# Reshaping a Nanobody Interface on a Phosphatase-Family Protein

The target is a protein-tyrosine phosphatase family protein from unclassified Shimia.

Target sequence: MTQEFKIYPCAVSDGQLALSPAPGAARPLAEALEAISNWGAQHVVSLTEESEMMALGMQSLGDGLTRLGIHWIHVPIADFDIPNAAQTERWAVIEAQLLQALKAGERVLVHCRGGCGRSGMMVLKLMMAVGEAPEGALARLRAIRRCAVETDAQMSWATGGLIQTV

Starting binder, a nanobody, with both chains numbered sequentially: QVQLVESGGGLVQAGGSLRLSCAASGFSVSAENMYWYRQAPGKEREWVAAIGAFRGRKEYADSVKGRFTISRDNAKNTVYLQMNSLKPEDTAVYYCYVAGGDEYWGQGTQVTVSA

The predicted pose of the binder on its target:
Amino acid sequence: MTQEFKIYPCAVSDGQLALSPAPGAARPLAEALEAISNWGAQHVVSLTEESEMMALGMQSLGDGLTRLGIHWIHVPIADFDIPNAAQTERWAVIEAQLLQALKAGERVLVHCRGGCGRSGMMVLKLMMAVGEAPEGALARLRAIRRCAVETDAQMSWATGGLIQTV
Amino acid sequence: QVQLVESGGGLVQAGGSLRLSCAASGFSVSAENMYWYRQAPGKEREWVAAIGAFRGRKEYADSVKGRFTISRDNAKNTVYLQMNSLKPEDTAVYYCYVAGGDEYWGQGTQVTVSA
């Protein structure tokens, strides 16, 4: 029904790093693409699995972003989970690219289904990668999107165990 | 318009049980990830449990795993939290939450567990 598509940005390095729910889940995909383009995203990281994207009507997200000149990166992670070993290794390469983009003043959007657990985890990881202290980064992120980082496993993966949740 | 209404809180002795309900309107509970959070006095609101859209994968905070069960009834558009083996540490206001485009919280329901 009539939920808005919102982008939750925060200043990171010299750029902007944002969370959002899945584009096209609450509003038509074309409206979400327009919002992403108007926000000025240069990179969009999708953390939703392909089956999730099909169920949400997002199959053409990547093509839509590419037509808008926006770099699309797809790193599917199961809901409520952390990256597996291969995904973690792949993320290290992607992270380096996104850090350079942020340092250049670019805008990066990271989404999952709800813009909470998976995207919160990956955004927190990026904030720490630019040198932010873990507790301060988490507090700042949750001031923008309260649900950011859901499970204890996600917190541990993002922080390398530096924030204990139990 | 999205609305979440919690009920079922109360006073219970340690070792007891309660079932919380979250009646939702303005969306289908089967189409969104649904969450329970709690907030003890002087503490930050913390995640307790989640039930995933469609297939209904259930996840729990380590502190409640094995004692709490999240579920939903799609016909009633309602999400539940069954809380067993309650401890004084579970005392908190419990909130239903959905993160669509915006964040939507219920009003909260108080759970008090006496020693």
């Amino acid at each position: 029904m009539t939920q808005e598509f919102k982008i939750y940005p925060c200043a990171v390095s010299d750029g902007q790093l944002a969370l959002s729910p899945a584009p096209g889940a609450a509003r038509p995909l074309a409206e979400a693409l327009e919002a992403i383009s108007n926000w000025g995203a240069q990179h969009v990281v999708s953390l939703t699995e392909e089956s999730e994207m099909m169920a949400l009507g997002m199959q053409s997200l990547g093509d839509g972003l590419t037509r808008l000149g926006i770099h699309w990166i797809h790193v599917p992670i199961a809901d409520f989970d952390i990256p597996n070993a291969a995904q973690t290794e792949r993320w290290a390469v992607i992270e380096a690219q996104l850090l350079q983009a942020l340092k250049a003043g670019e805008r990066v959007l990271v989404h999952c289904r709800g813009g909470c657990g998976r995207s919160g985890m990956m955004v927190l990881k990026l904030m720490m990668a630019v040198g932010e202290a873990p507790e301060g980064a988490l507090a700042r992120l949750r001031a923008i999107r309260r649900c950011a980082v859901e499970t204890d496993a996600q917190m541990s993966w993002a922080t390398g165990g530096l924030i204990q949740t139990v | 318009q999205v609305q979440l209404v919690e009920s079922g809180g109360g006073l219970v002795q340690a070792g007891g049980s309660l079932r919380l309900s979250c009646a939702a309107s303005g969306f289908s509970v089967s189409a969104e990830n649904m969450y329970w959070y709690r907030q003890a006095p002087g503490k930050e609101r913390e995640w307790v449990a989640a039930i995933g859209a469609f297939r209904g994968r259930k996840e729990y905070a380590d502190s409640v795993k094995g004692r709490f069960t999240i579920s939903r009834d799609n016909a009633k558009n309602t999400v539940y939290l069954q809380m067993n083996s309650l401890k004084p540490e579970d005392t908190a206001v419990y909130y239903c939450y959905v993160a669509g485009g915006d964040e939507y919280w219920g009003q909260g329901t108080q759970v008090t567990v006496s020693a």

Every structure here is computed, and so is every change in binding, which comes from a model's scoring of predicted interfaces and not from a measurement.

## Trial 1: G100N

This replacement puts asparagine where the binder has a glycine in CDR3. The variant ranks lower than the baseline, which is the best design so far and, at this point, the starting nanobody. The baseline stays as it is.

In the baseline, G100 only grazes the target's Q3, P21, G114 and R145. The model does not place N100 reliably, so its new contacts cannot be read. One possible reason is size: glycine has no side chain, and asparagine must find room for one.

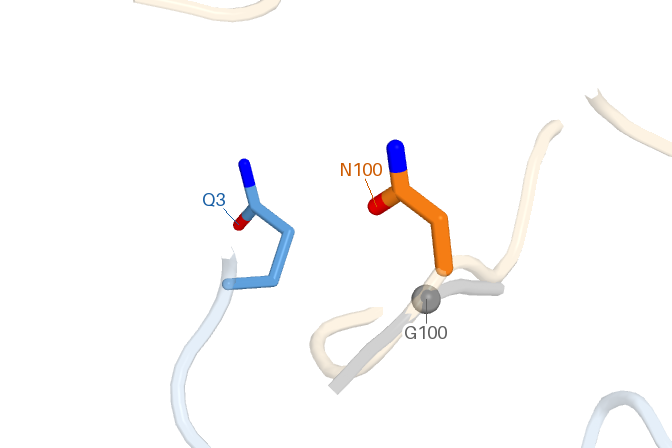
Close-up of G100N, with the old side chain in gray, the new one in orange and the target's Q3 in blue. In every panel, a dashed line is a polar contact in that particular model; the text follows the consensus of the predictions, so the two can differ.

## Trial 2: E32R + F54Y + R57G

One replacement falls in CDR1 (E32R) and two in CDR2 (F54Y and R57G). Together they rank lower than the baseline, and none is kept.

The binder's R57 has the most to lose. Its side chain hydrogen-bonds to the backbone of the target's D79, packs against F80 and forms a salt bridge with D81. E32 lightly touches Q3 and R113, and F54 lightly touches R113. The variant's pose is too uncertain to show what replaces these contacts. Glycine has no side chain with which to hold the D81 salt bridge, which may contribute, but the trial does not separate the three changes.

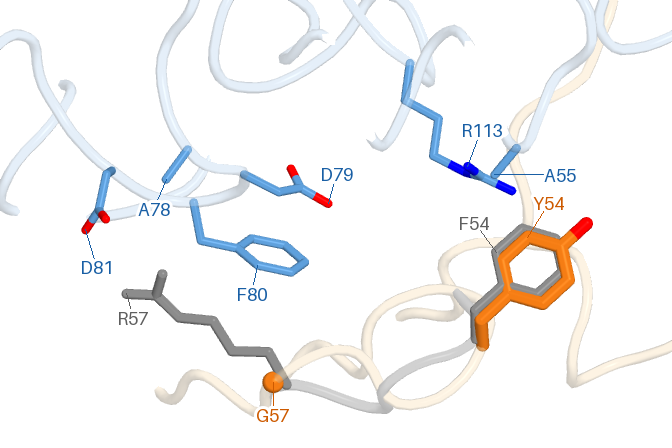
Close-up of R57G and F54Y, with the variant laid onto the earlier design's pose, near the target's A55, A78, D79, F80, D81 and R113.

## Trial 3: F27L + R57I + G101E

This trial changes one residue in each CDR: F27L in CDR1, R57I in CDR2 and G101E in CDR3. The combination ranks lower, and the baseline is unchanged.

F27 has no steady contact with the target at this stage. R57 makes the D79, F80 and D81 contacts described above. G101 bonds through its backbone to the target's Q3, E4 and Y8. No trustworthy placement emerges for the new residues. Isoleucine is uncharged and cannot form a salt bridge with D81, a plausible part of the loss, though E101 changes a second contact point at the same time.

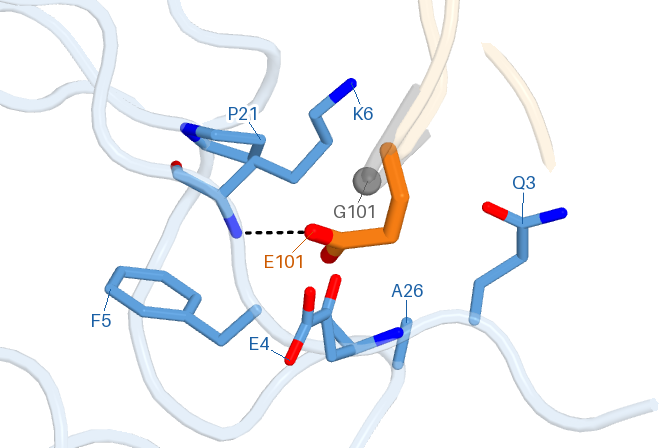
Close-up of G101E, with the target's Q3, E4, F5, K6, P21 and A26.

## Trial 4: N33G + F54H + G101P

Here glycine enters CDR1 at position 33, histidine enters CDR2 at 54 and proline enters CDR3 at 101. The variant ranks lower than the baseline and is set aside.

Before the change, N33 hydrogen-bonds to the target's D79, F54 brushes R113, and the backbone of G101 bonds to Q3, E4 and Y8. Where the replacements settle is unclear in the model. Proline is much stiffer than glycine, so P101 may not let the backbone keep the same bonds. N33G and F54H could matter as well.

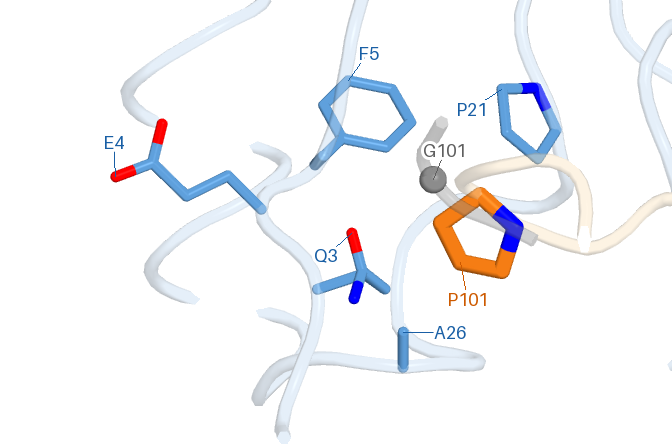
Close-up of G101P, with the target's Q3, E4, F5, P21 and A26.

## Trial 5: A50E + R57K + G101Q

Two replacements sit in CDR2 (A50E and R57K) and one in CDR3 (G101Q). As a set they rank lower, so the baseline carries on without them.

A50 is a small residue packed against the target's F80. R57 and G101 hold the contacts already described. The new interface is not resolved with confidence. K57 keeps the positive charge of arginine, so loss of charge at 57 cannot be the explanation here. E50 may be a poor fit, since it sets a larger, charged side chain against an aromatic one, but the trial does not isolate it.

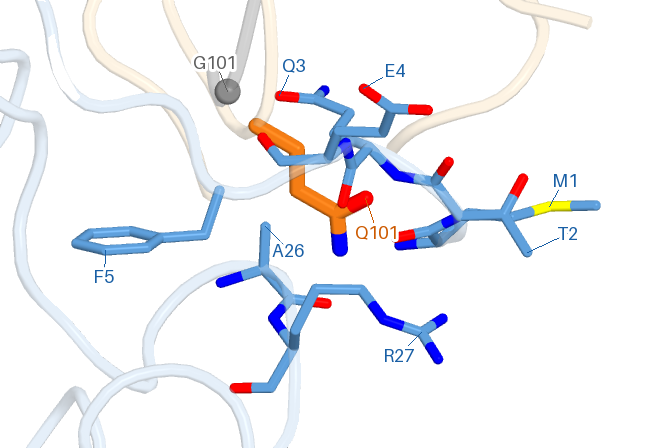
Close-up of G101Q, with the variant laid onto the earlier design's pose, near the target's M1, T2, Q3, E4, F5, A26 and R27.

## Trial 6: F54W

This replacement exchanges one aromatic residue for a larger one in CDR2. The variant ranks higher than the baseline and becomes the new baseline, so W54 is carried forward.

F54 only skims the target's R113. W54 packs against S51, E52 and A55, which lie in a helical part of the target. As F54W is the only change, the gain belongs to it. The likely reason is tryptophan's larger aromatic surface, which covers helix residues that phenylalanine leaves untouched.

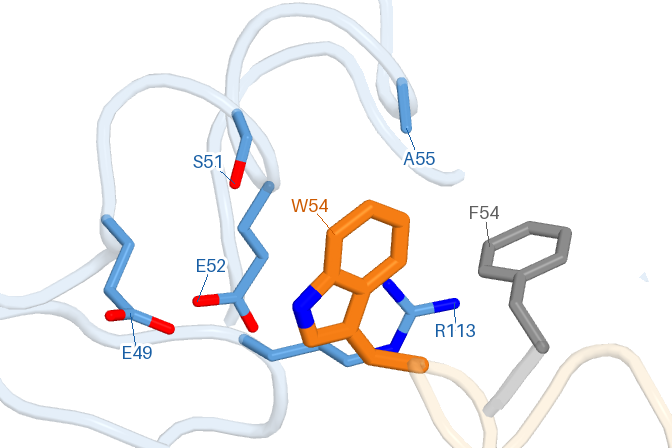
Close-up of F54W, with the target's E49, S51, E52, A55 and R113.

## Trial 7: D102E

This CDR3 replacement lengthens an acidic side chain by one carbon. The variant ranks about level with the baseline, and D102 is retained.

Both D102 and E102 form a salt bridge with the target's K6. Nearby, the binder's E103 loses its salt bridge with R145. The near-tie probably reflects the shared negative charge, which serves K6 at either length.

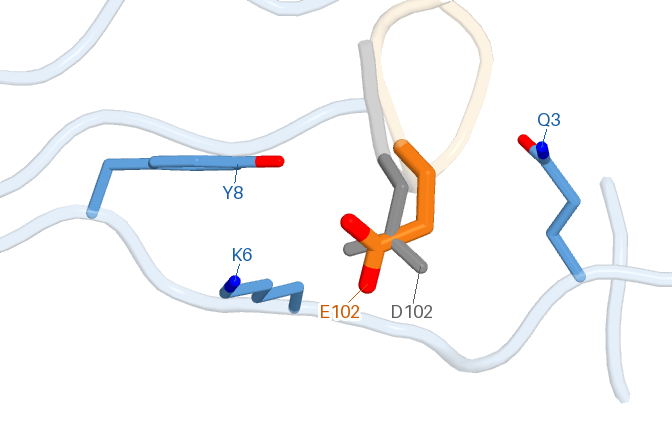
Close-up of D102E, with the target's Q3, K6 and Y8.

## Trial 8: G100P + G101N + Y104K

Three CDR3 positions change at once, with proline at 100, asparagine at 101 and lysine at 104. The variant ranks far lower, and the baseline keeps its original residues.

In the current baseline, the backbones of G100 and G101 bond to the target's R145 and Y8 respectively, while Y104 touches Q3 lightly. The model cannot settle the altered loop. Rigid proline at 100 may disturb the backbone that reaches R145, but the other two changes cannot be excluded.

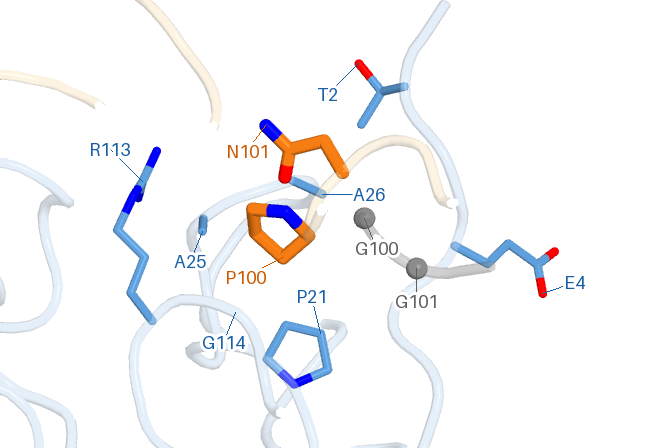
Close-up of G100P and G101N, with the target's T2, E4, P21, A25, A26, R113 and G114.

## Trial 9: F27L + G52P + G100A

This set spans CDR1 (F27L), CDR2 (G52P) and CDR3 (G100A). It ranks far lower than the baseline, and all three positions revert.

F27 now packs against the target's M1, G52 sits lightly by D79 and F80, and the backbone of G100 bonds to R145. None of the new residues is confidently positioned. Both glycines gain bulk, which may be hard to fit so close to the target. How much F27L adds is unknown.

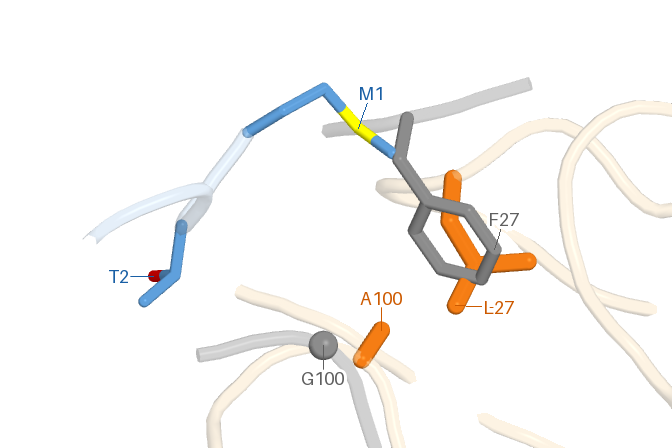
Close-up of G100A and F27L, with the target's M1 and T2.

## Trial 10: Y35N + E59M + G101S

Asparagine replaces a CDR1 tyrosine, methionine a CDR2 glutamate and serine a CDR3 glycine. The combination ranks far lower and is not adopted.

Y35 both hydrogen-bonds to the target's E150 and packs against it. E59 packs against F80 and T151, and the G101 backbone bonds to Y8. The variant's contacts remain undefined. Asparagine is polar but lacks tyrosine's ring, so lost packing on E150 is a reasonable suspicion, not an isolated cause.

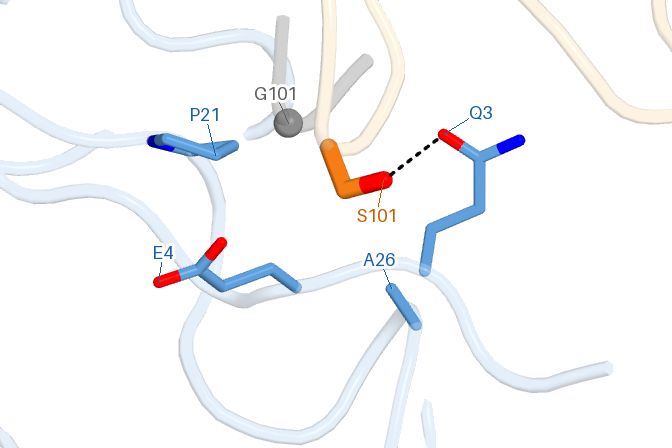
Close-up of G101S, with the target's Q3, E4, P21 and A26.

## Trial 11: E32L + A53R + E59A

One CDR1 residue (E32L) and two CDR2 residues (A53R and E59A) are replaced. The variant ranks far lower, leaving the baseline intact.

The side chain of E32 hydrogen-bonds to the backbone of the target's T2. A53 lies lightly against R113, and E59 packs against F80 and T151. The prediction gives no firm position for the replacements. R53 would bring a positive charge towards the target's own positive R113, a likely source of repulsion, although the other two changes also affect existing contacts.

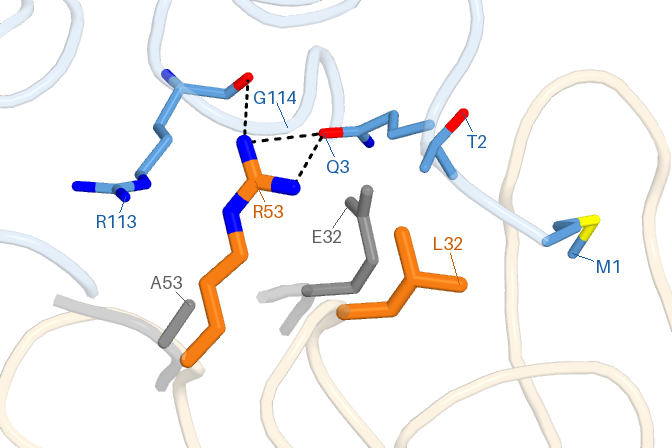
Close-up of E32L and A53R, with the target's M1, T2, Q3, R113 and G114.

## Trial 12: Y97K

Lysine takes the place of a tyrosine in CDR3. This single replacement ranks far lower than the baseline, and Y97 stays.

Y97 packs against the target's C147. K97 has no reliable pose, but the drop can be assigned to this position because nothing else changes. Lysine probably fails to replace the packing of an aromatic ring, being flexible and charged.

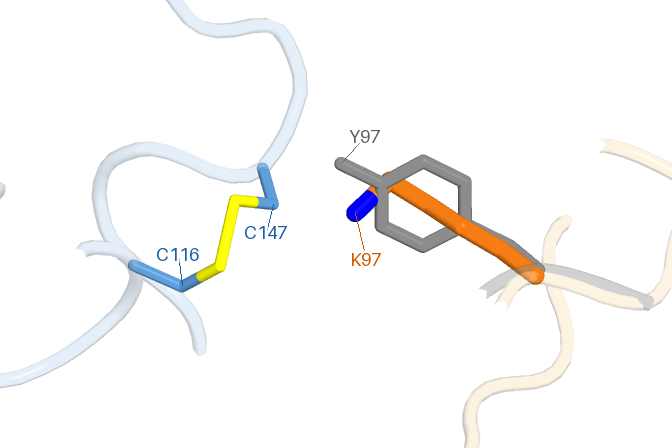
Close-up of Y97K, with the variant laid onto the earlier design's pose, near the target's C116 and C147.

## Trial 13: Y97F + G101N + Y104F

All three replacements lie in CDR3: phenylalanine at 97 and 104, and asparagine at 101. Together they rank higher than the baseline, and all three are carried forward.

F97 keeps the packing on the target's C147. N101 retains the backbone bond to Y8, while its side chain adds hydrogen bonds to the backbone of Q3 and E4 and packs on Q3, E4 and F5. F104 touches M1 and Q3 lightly, and the side chain of E103 gains a bond to the backbone of C147. The short, polar side chain of N101 plausibly supplies much of the gain, but the trial does not prove it.

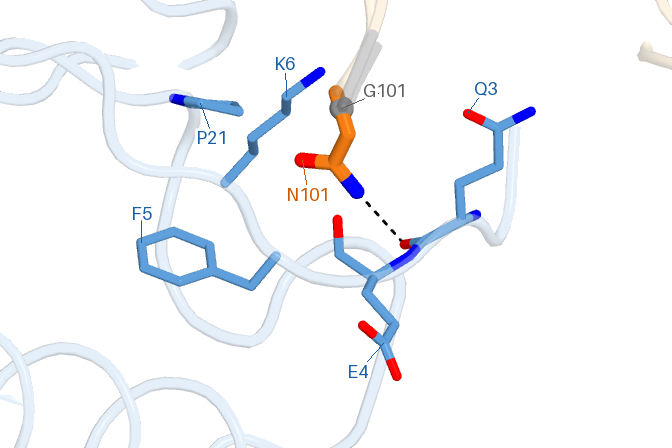
Close-up of G101N, with the target's Q3, E4, F5, K6 and P21.

## Trial 14: A53E + A99I + F104W

Glutamate enters CDR2 at 53, while isoleucine and tryptophan enter CDR3 at 99 and 104. The set ranks higher than the baseline, and all three replacements are kept.

A53 barely meets the target's R113, whereas E53 packs on it and forms a salt bridge. I99 turns a light touch into packing on R145 and C147, and W104 packs on M1. W54 also reaches R113, and N101 adds a backbone bond to Q3. There are costs: A31 loses its backbone bond to R113, N33 loses its bond to D79, and F97 shifts its packing from C147 to R146. Opposite charges at E53 and R113 offer one likely reason for the net gain, shared to an unknown degree with the two larger hydrophobic residues.

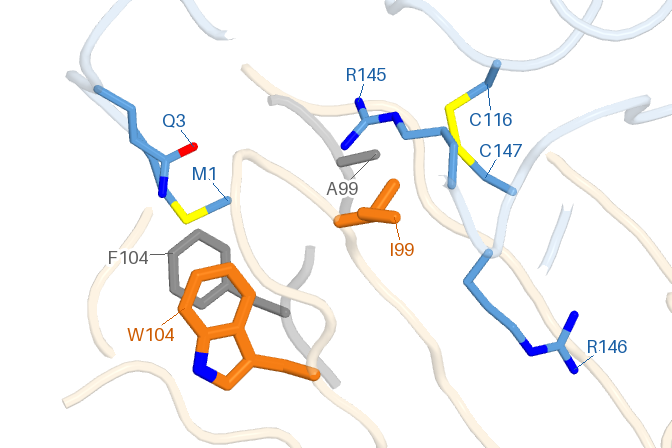
Close-up of A99I and F104W, with the target's M1, Q3, C116, R145, R146 and C147.

## Trial 15: A50R + G52Y + G100L

Two small CDR2 residues and one CDR3 glycine give way to larger ones: arginine at 50, tyrosine at 52 and leucine at 100. The variant ranks far lower, and the baseline is kept.

A50 packs on the target's F80, G52 grazes the same residue, and the G100 backbone bonds to R145. The model finds no dependable arrangement for the new side chains. Crowding is the simplest inference, since all three positions gain considerable bulk, but their effects are not separated.

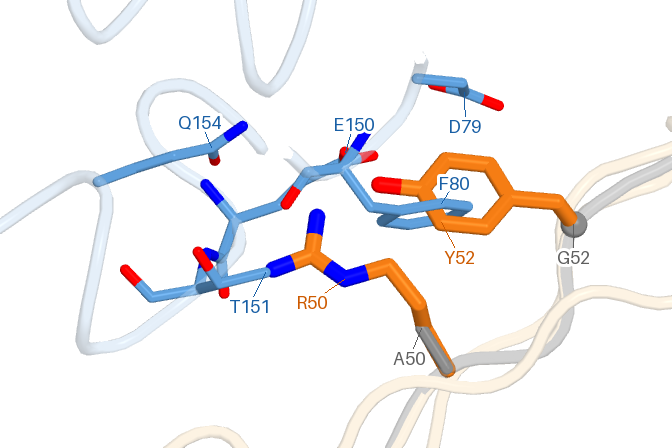
Close-up of A50R and G52Y, with the variant laid onto the earlier design's pose, near the target's D79, F80, E150, T151 and Q154.

## The final design

The best design is the one from trial 14. It carries A53E + F54W + Y97F + A99I + G101N + Y104W relative to the start, and it ranks far higher than the starting nanobody in the predictions.

Final binder sequence: QVQLVESGGGLVQAGGSLRLSCAASGFSVSAENMYWYRQAPGKEREWVAAIGEWRGRKEYADSVKGRFTISRDNAKNTVYLQMNSLKPEDTAVYYCFVIGNDEWWGQGTQVTVSA

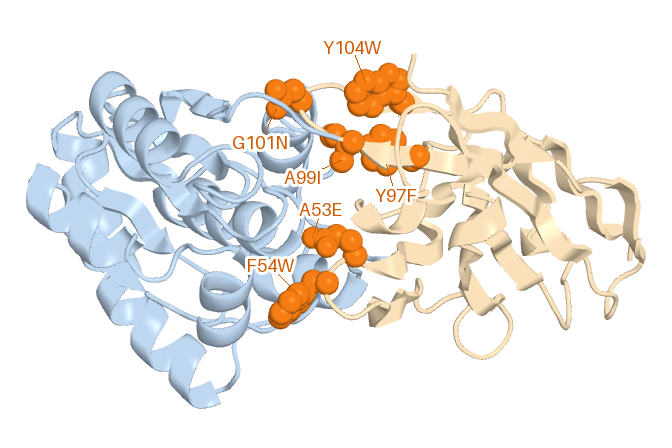
The whole final complex, with the target in pale blue, the binder in pale orange and the side chains that differ from the start as orange spheres.

## What this target wants from a binder

In CDR2, the predictions favor a broad aromatic residue at 54, where tryptophan covers the target's S51, E52 and A55. This is the clearest lesson, because F54W was tried alone. Next to it, an acidic residue at 53 suits the positive R113, while arginine there appears in a set that ranks far lower. R57 is worth keeping for D79, F80 and D81: glycine, isoleucine and lysine all appear in lower-ranking sets, though never alone. Near F80, the small residues A50 and G52 look best left small, and E59 best left in place, with the same caution.

In CDR3, position 97 favors an aromatic residue. Phenylalanine is accepted within a successful set, and lysine alone is strongly disfavored. Glycine is favored at 100, where asparagine alone ranks lower and proline, alanine and leucine appear in sets that rank far lower. Position 101 is subtler. Asparagine gives useful bonds to the target's first residues in one set but also appears in a failing one, so its neighbors matter. Glutamate, proline, glutamine and serine there all occur in lower-ranking sets. Hydrophobic bulk at 99 and an aromatic residue at 104 are favored as part of a group, against R145 and C147 and against M1. At 102, either acid serves about equally well.

In CDR1, Y35 is worth preserving for E150, and F27 and E32 for the target's first residues, although their replacements were never tested singly. The N33 bond to D79 seems less essential, since the best design ranks higher without it.

Overall, the predictions favor aromatic and hydrophobic packing, acids facing the target's R113 and K6, and a positive charge facing D81. They advise against positive charge near R113, and against added bulk where the binder's small residues lie close to the target.